Engineer: This site mixes exposed aromatic and aliphatic side chains with several arginines and an aspartate, so a binder has to cover greasy surface while accommodating charge. The target is UPF0102 protein OPIT5_18165 from Verrucomicrobiota, and the binder is a helical miniprotein of 63 residues.

The target sequence is: MSWWSRFRSVFARTLSPVSGGDAGERAAADHLRRKGCALIVRNWRNPRDRREEIDLVCDDGGVLVFVEVKTRAASALVPGYHTVDRKKKAILRRACRAYLDRLRPEPAHYRFDIVDVVTGAAGEIETVHHYENIPLFEARR

The starting binder is: QPPTKDERSFIRLFYAYAGGSEQAREALRELYGEKENREFFRRFFEKLPSYRRVEEDLKRLVQ

The predicted pose of the binder on its target:
Amino acid sequence: MSWWSRFRSVFARTLSPVSGGDAGERAAADHLRRKGCALIVRNWRNPRDRREEIDLVCDDGGVLVFVEVKTRAASALVPGYHTVDRKKKAILRRACRAYLDRLRPEPAHYRFDIVDVVTGAAGEIETVHHYENIPLFEARR
Amino acid sequence: QPPTKDERSFIRLFYAYAGGSEQAREALRELYGEKENREFFRRFFEKLPSYRRVEEDLKRLVQ
Repeated sequence: MSWWSRFRSVFARTLSPVSGGDAGERAAADHLRRKGCALIVRNWRNPRDRREEIDLVCDDGGVLVFVEVKTRAASALVPGYHTVDRKKKAILRRACRAYLDRLRPEPAHYRFDIVDVVTGAAGEIETVHHYENIPLFEARR
Repeated sequence: QPPTKDERSFIRLFYAYAGGSEQAREALRELYGEKENREFFRRFFEKLPSYRRVEEDLKRLVQ
């Protein structure tokens, strides 16, 4: 019996296109898969505080990766900041900590990434920028 | 020392289960309850004893 067939059946919904037209999240998920990441969870929210949410959680070769997806239209002259402000970082840190606390034991290696997606006028994907290992957690190797 | 491919797949299922996936819960219940997988789990928890609390949860799932 193949563990991979069980794994694929469990994550089929995670790998499926996102209903409701979130092209940015689909593009980010596709990008992560092409880089060899296994998507684990989408849109996780802390049951104790629903404001604390994580867009994507994936496994990159034994490293657990928390991903924030930013989507913007190319036609919108909005500065695409690839950083997360201090207030948002605090919320994200708490969300990731809450998720990690559900994992006993805590994974030895984890990181935080940002995937910035730029869409065109027709919703087509123009650019995907992937920023790995953005500081979020206190002193990690 | 590093997890094998099958060990990593199990860990990923546990991660999904911790994230609230009912499909992952069902898969873990089935995999842990199958006789064919008993040797895999015995070796896994010997190799990675920090995961013994996870096995307690799995035992409840198959009860």

Analyst: Every structure and outcome here is computed from modelled complexes, and none is measured. Each step makes one replacement in the baseline, the best binder so far.

Engineer: What does L13G, in the binder's first helix, do?

Analyst: The modelled interface deteriorates sharply. L13 rests against target F11, whereas glycine only grazes F7 and F11. Losing that hydrophobic cover and loosening the helix probably both hurt, and new contacts elsewhere do not compensate. The baseline keeps leucine.

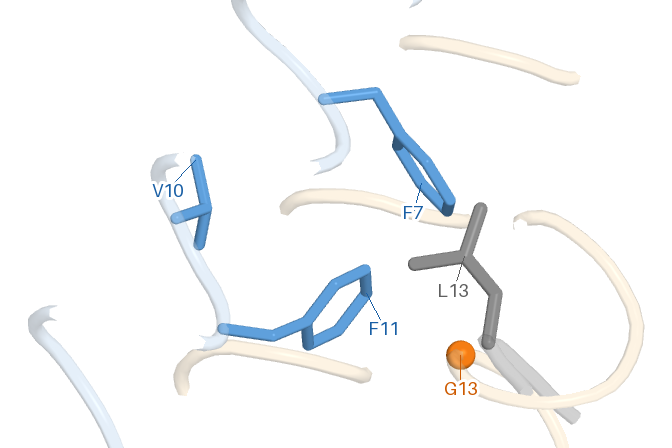
Binder L13G beside target F7, V10 and F11, with the old side chain gray, the new residue orange and the target's residues blue. Each close-up shows one of several predicted models, with close polar atoms joined by dashes; the text counts only contacts that most of the models share.

Engineer: And F10W, in the same helix?

Analyst: It is predicted to bind far more weakly and is dropped. F10 has no consistent target contact, while tryptophan reaches target W3 and F7. The added contacts do not explain the loss, though the larger ring may disturb how the helices fit together.

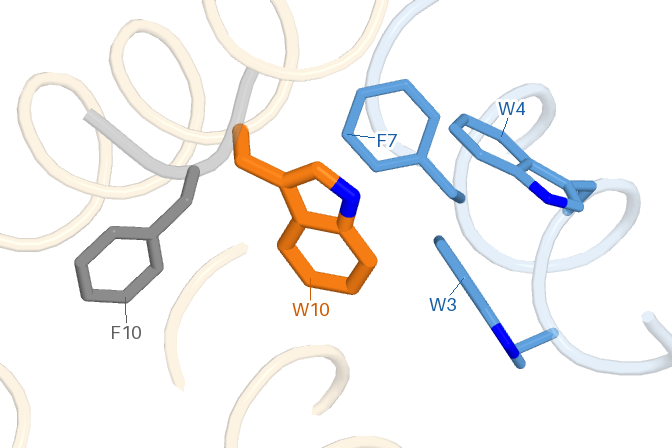
Binder F10W with target W3, W4 and F7.

Engineer: How about E34Q, in the loop after the second helix?

Analyst: That is computed to be unfavorable, so glutamate stays. E34 forms a salt bridge with target R6, which neutral glutamine hardly touches. The charge pair seems to matter, even though binder E30 gains a bridge to target R13 in this variant.

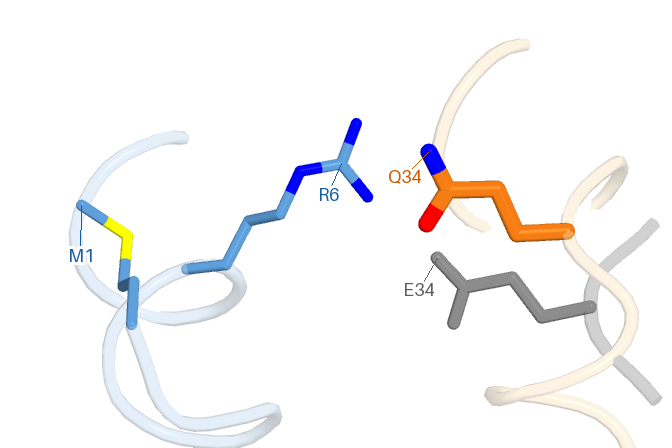
Binder E34Q with target M1 and R6.

Engineer: What happens with A16V, in the first helix?

Analyst: It underperforms badly in silico and is set aside. Alanine lies against target F11, but with valine the binder cannot be placed reliably. A beta-branched side chain may fit this spot poorly, although there is no dependable structure to confirm that.

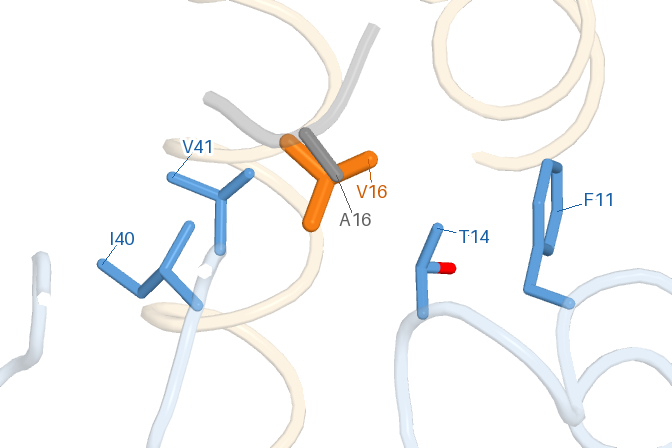
Binder A16V with target F11, T14, I40 and V41.

Engineer: Back at binder position 10, what about F10L?

Analyst: The modelled interface improves greatly, and this becomes the baseline. Where phenylalanine has no steady partner, leucine just brushes target F7, but the whole binder shifts. Binder S9 meets target F11, binder L13 reaches target T14, and binder G19 gains a backbone hydrogen bond to target W44, while binder L31 leaves target W3. The smaller side chain probably helps by letting the binder settle differently.

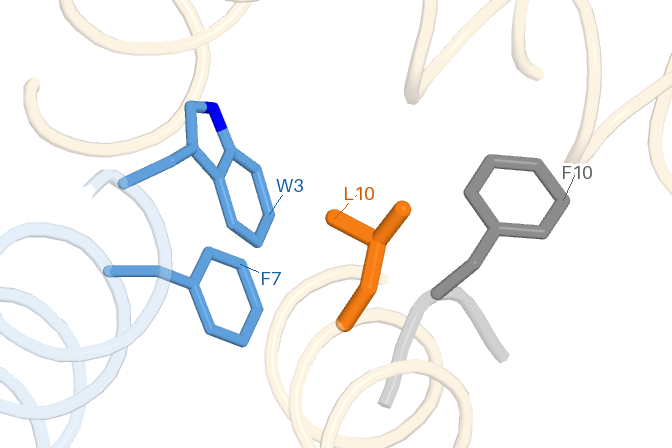
Binder F10L with target W3 and F7.

Engineer: What does R53S do in the fourth helix?

Analyst: Binding is predicted to be weaker, so arginine remains. R53 lies against target R104 despite their like charges. Serine removes that repulsion and hydrogen bonds to the R104 backbone, but elsewhere the binder loses its bond to target W44 and its packing against target P107 and R102. Those losses may outweigh the gains.

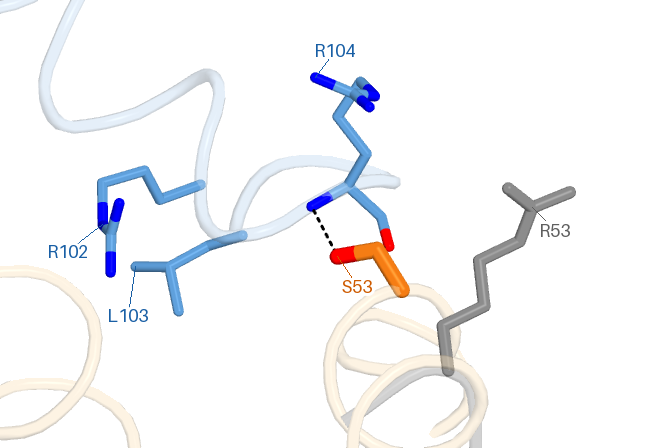
Binder R53S with target R102, L103 and R104.

Engineer: And L13P, in the first helix?

Analyst: It is computed to be strongly unfavorable and is not kept. Leucine covers target F11 and T14, while the proline variant yields no trustworthy arrangement. Proline lacks the amide hydrogen that a helix needs, so it probably distorts this part of the binding face.

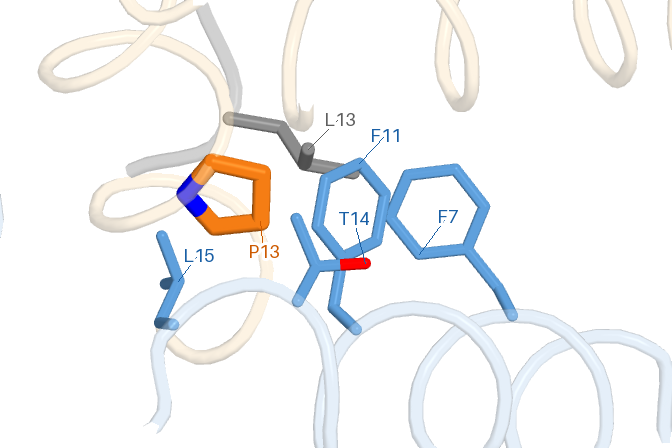
Binder L13P with target F7, F11, T14 and L15.

Engineer: One turn earlier, how does S9K fare?

Analyst: Predicted binding is about the same, and the baseline stands. Serine touches target F11, whereas lysine lies along target W4 and F7. The salt bridge from binder D6 to target R8 disappears, as does some packing on target T14, so the changes appear to cancel.

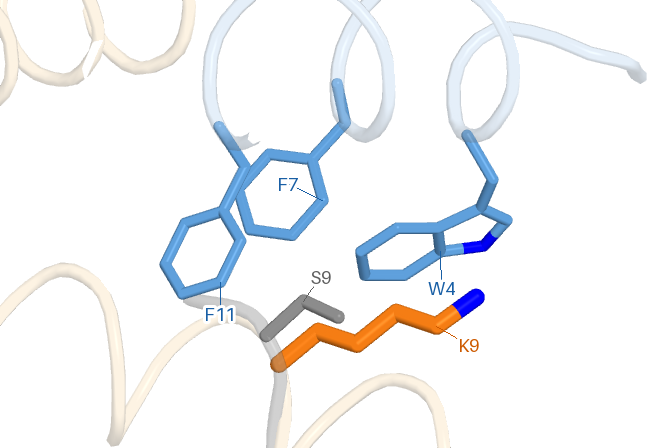
Binder S9K with target W4, F7 and F11.

Engineer: What about V54Y, in the fourth helix?

Analyst: This design is predicted to bind more tightly and becomes the baseline, carrying F10L with it. Valine already sits against target R104. Tyrosine keeps that contact and adds a hydrogen bond to the R104 backbone, which plausibly secures the binder to this target loop. Binder R12 also gains target I40, while binder Y15 loses target L64.

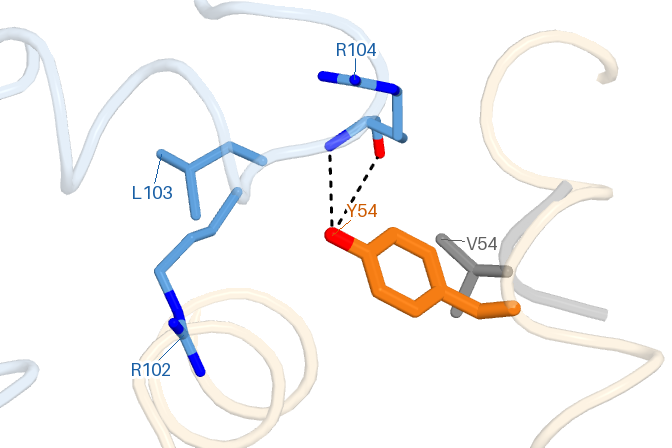
Binder V54Y with target R102, L103 and R104.

Engineer: In the third helix, what comes of F40W?

Analyst: The modelled interface is no better or worse, so phenylalanine stays. F40 nestles among target W3, W4 and F7, and tryptophan keeps only W3 and W4. Either ring seems adequate for this aromatic cluster.

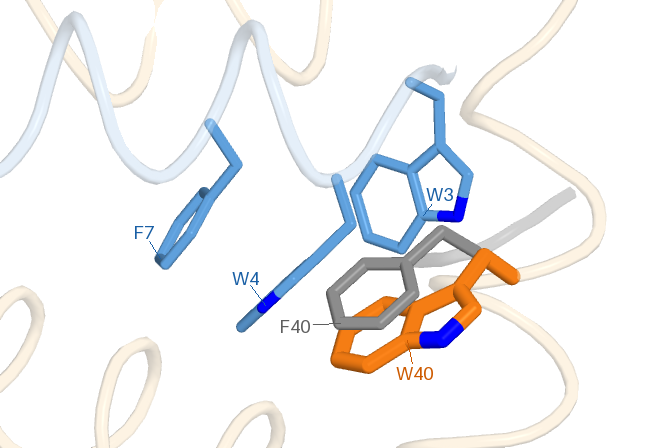
Binder F40W with target W3, W4 and F7.

Engineer: And A16D, back in the first helix?

Analyst: The modelled interface deteriorates severely, and alanine is retained. In this baseline A16 lightly touches target L15, I40 and Y99. Aspartate skims target T14 and L15, the binder moves, and binder R12 loses target A38 and its salt bridge to target D59. A charge is probably costly in such nonpolar surroundings. Taken with the valine result, this suggests a need for a small, helix-friendly residue.

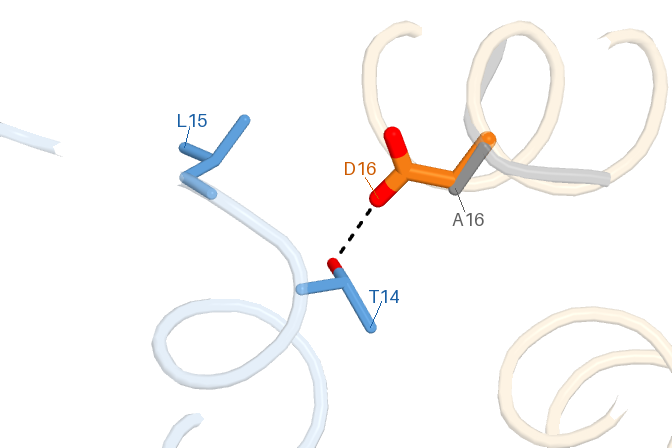
Binder A16D with target T14 and L15, the old binder laid onto the new pose.

Engineer: What does R12H do, in that same helix?

Analyst: It is computed to be roughly neutral and is not adopted. Arginine lies across target A38, I40 and D59 and forms a salt bridge with D59. Histidine gives up A38 but keeps the other two and hydrogen bonds to D59, while binder Y15 regains target L64. A hydrogen bond may be enough for this aspartate.

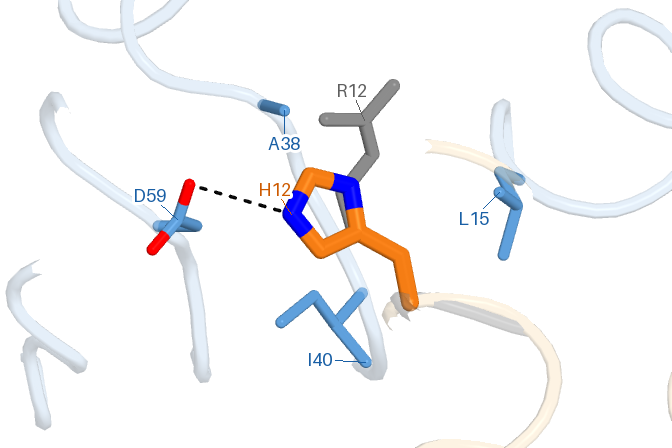
Binder R12H with target L15, A38, I40 and D59.

Engineer: How does the step to Y15M, a turn further on, come out?

Analyst: It performs about level in silico, leaving tyrosine in place. Methionine preserves the packing on target I40 and L103 and the backbone hydrogen bond to target Y99, losing only P107. A flexible hydrophobic chain can apparently stand in for the ring.

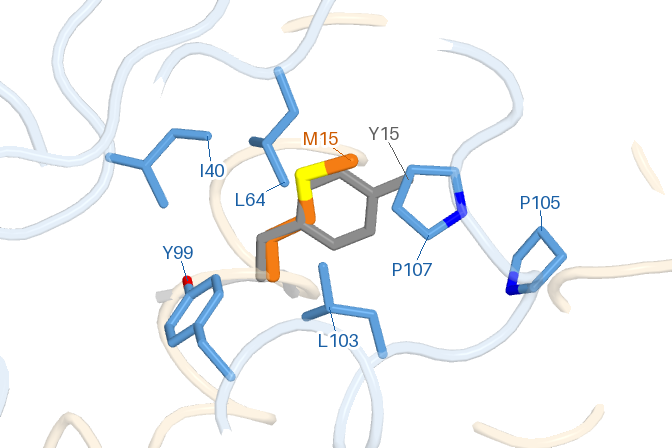
Binder Y15M with target I40, Y99, L103 and P107.

Engineer: What about A27L, in the second helix?

Analyst: Expected affinity hardly moves, so the baseline keeps alanine. A27 touches target T14, while leucine reaches target F7 and V10 instead. Nearby contacts rearrange and binder E30 loses its bridge to target R13, so the extra bulk seems only to trade interactions.

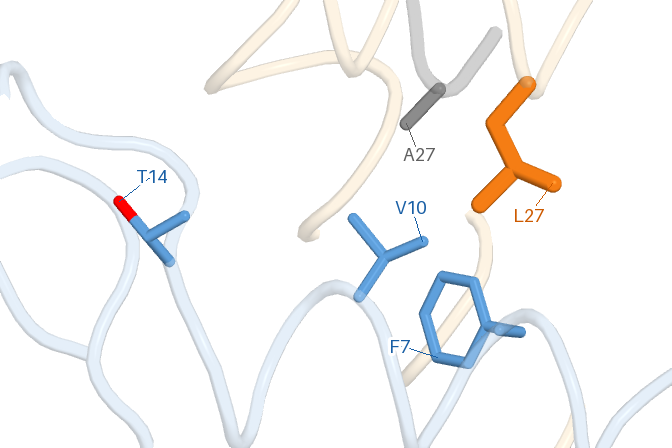
Binder A27L with target F7, V10 and T14.

Engineer: And G19V, near the end of the first helix?

Analyst: It underperforms in silico, and glycine stays. Valine keeps the backbone hydrogen bond to target W44 and adds packing on target W44, Y99 and R102. However, binder Y15 and A18 lose their backbone hydrogen bonds to target Y99 and R102, respectively. The side chain may wedge the helix away from those partners.

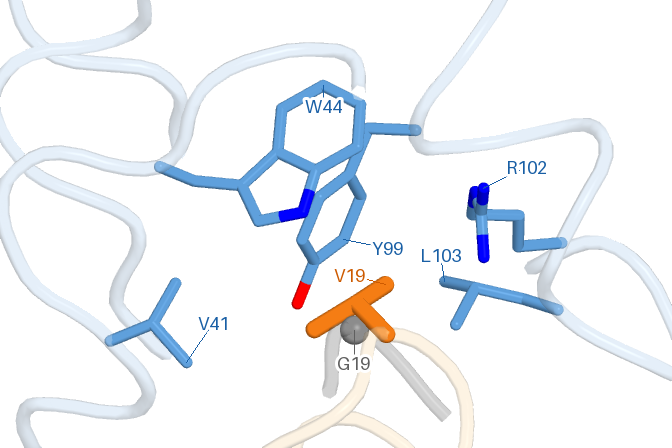
Binder G19V with target W44, Y99 and R102.

Engineer: What follows from E30S, in the second helix?

Analyst: The modelled interface holds about steady, and the baseline is unchanged. Glutamate pairs with target R13, while serine finds no lasting contact. This bridge seems dispensable, perhaps because water competes for both charges.

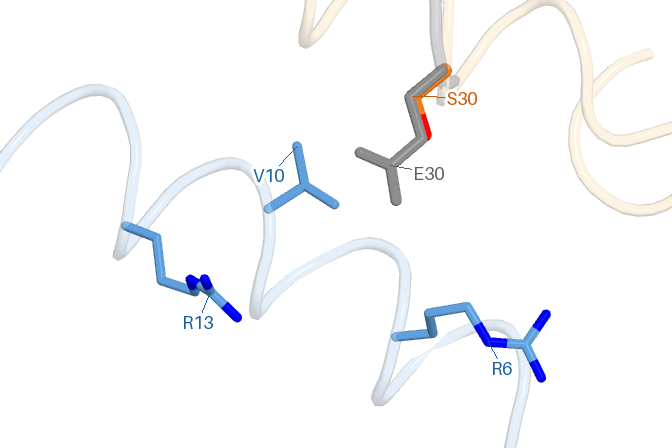
Binder E30S with target R6, V10 and R13.

Engineer: How does L13V compare, in the first helix?

Analyst: It is predicted to bind about as tightly, and leucine is kept. Both side chains cover target F11, T14 and L15. Set beside glycine and proline, this suggests the position needs some hydrophobic bulk on an intact helix, with latitude in shape.

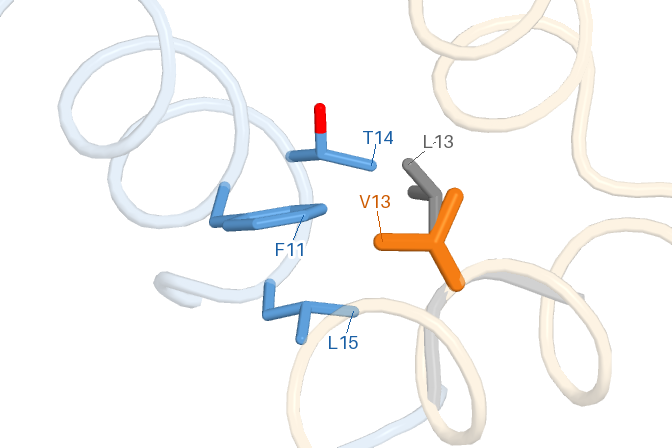
Binder L13V with target F11, T14 and L15.

Engineer: Which design is best overall?

Analyst: The one carrying F10L and V54Y. It far outperforms the start in silico, and its interface is predicted with confidence.

Its sequence is: QPPTKDERSLIRLFYAYAGGSEQAREALRELYGEKENREFFRRFFEKLPSYRRYEEDLKRLVQ

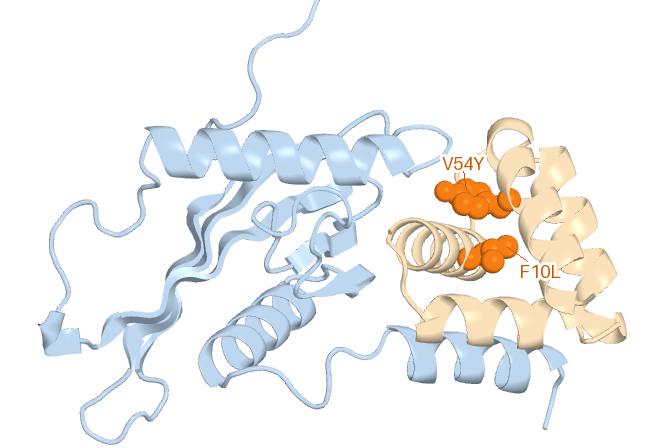
The whole final complex, with the target pale blue, the binder pale orange and the replaced side chains, L10 and Y54, as orange spheres.

Engineer: So what does this target want from a binder?

Analyst: The predictions favor a first helix that fits closely. On the binder, that means leucine over a large aromatic at 10, an aliphatic side chain at 13 for target F11, T14 and L15, alanine at 16 and glycine at 19. Binder position 12 suits a polar partner for target D59, and 15 a sizeable hydrophobic group for target I40 and L103.

Beyond that helix, they favor a negative charge at binder position 34 for target R6, and arginine at 53 and tyrosine at 54 against target R104. Either phenylalanine or tryptophan serves at 40, and binder positions 9, 27 and 30 tolerate the replacements tried.

They disfavor glycine or proline at binder position 13, branching or negative charge at 16, and added contacts that come at the cost of the backbone hydrogen bonds to target W44, Y99 and R102.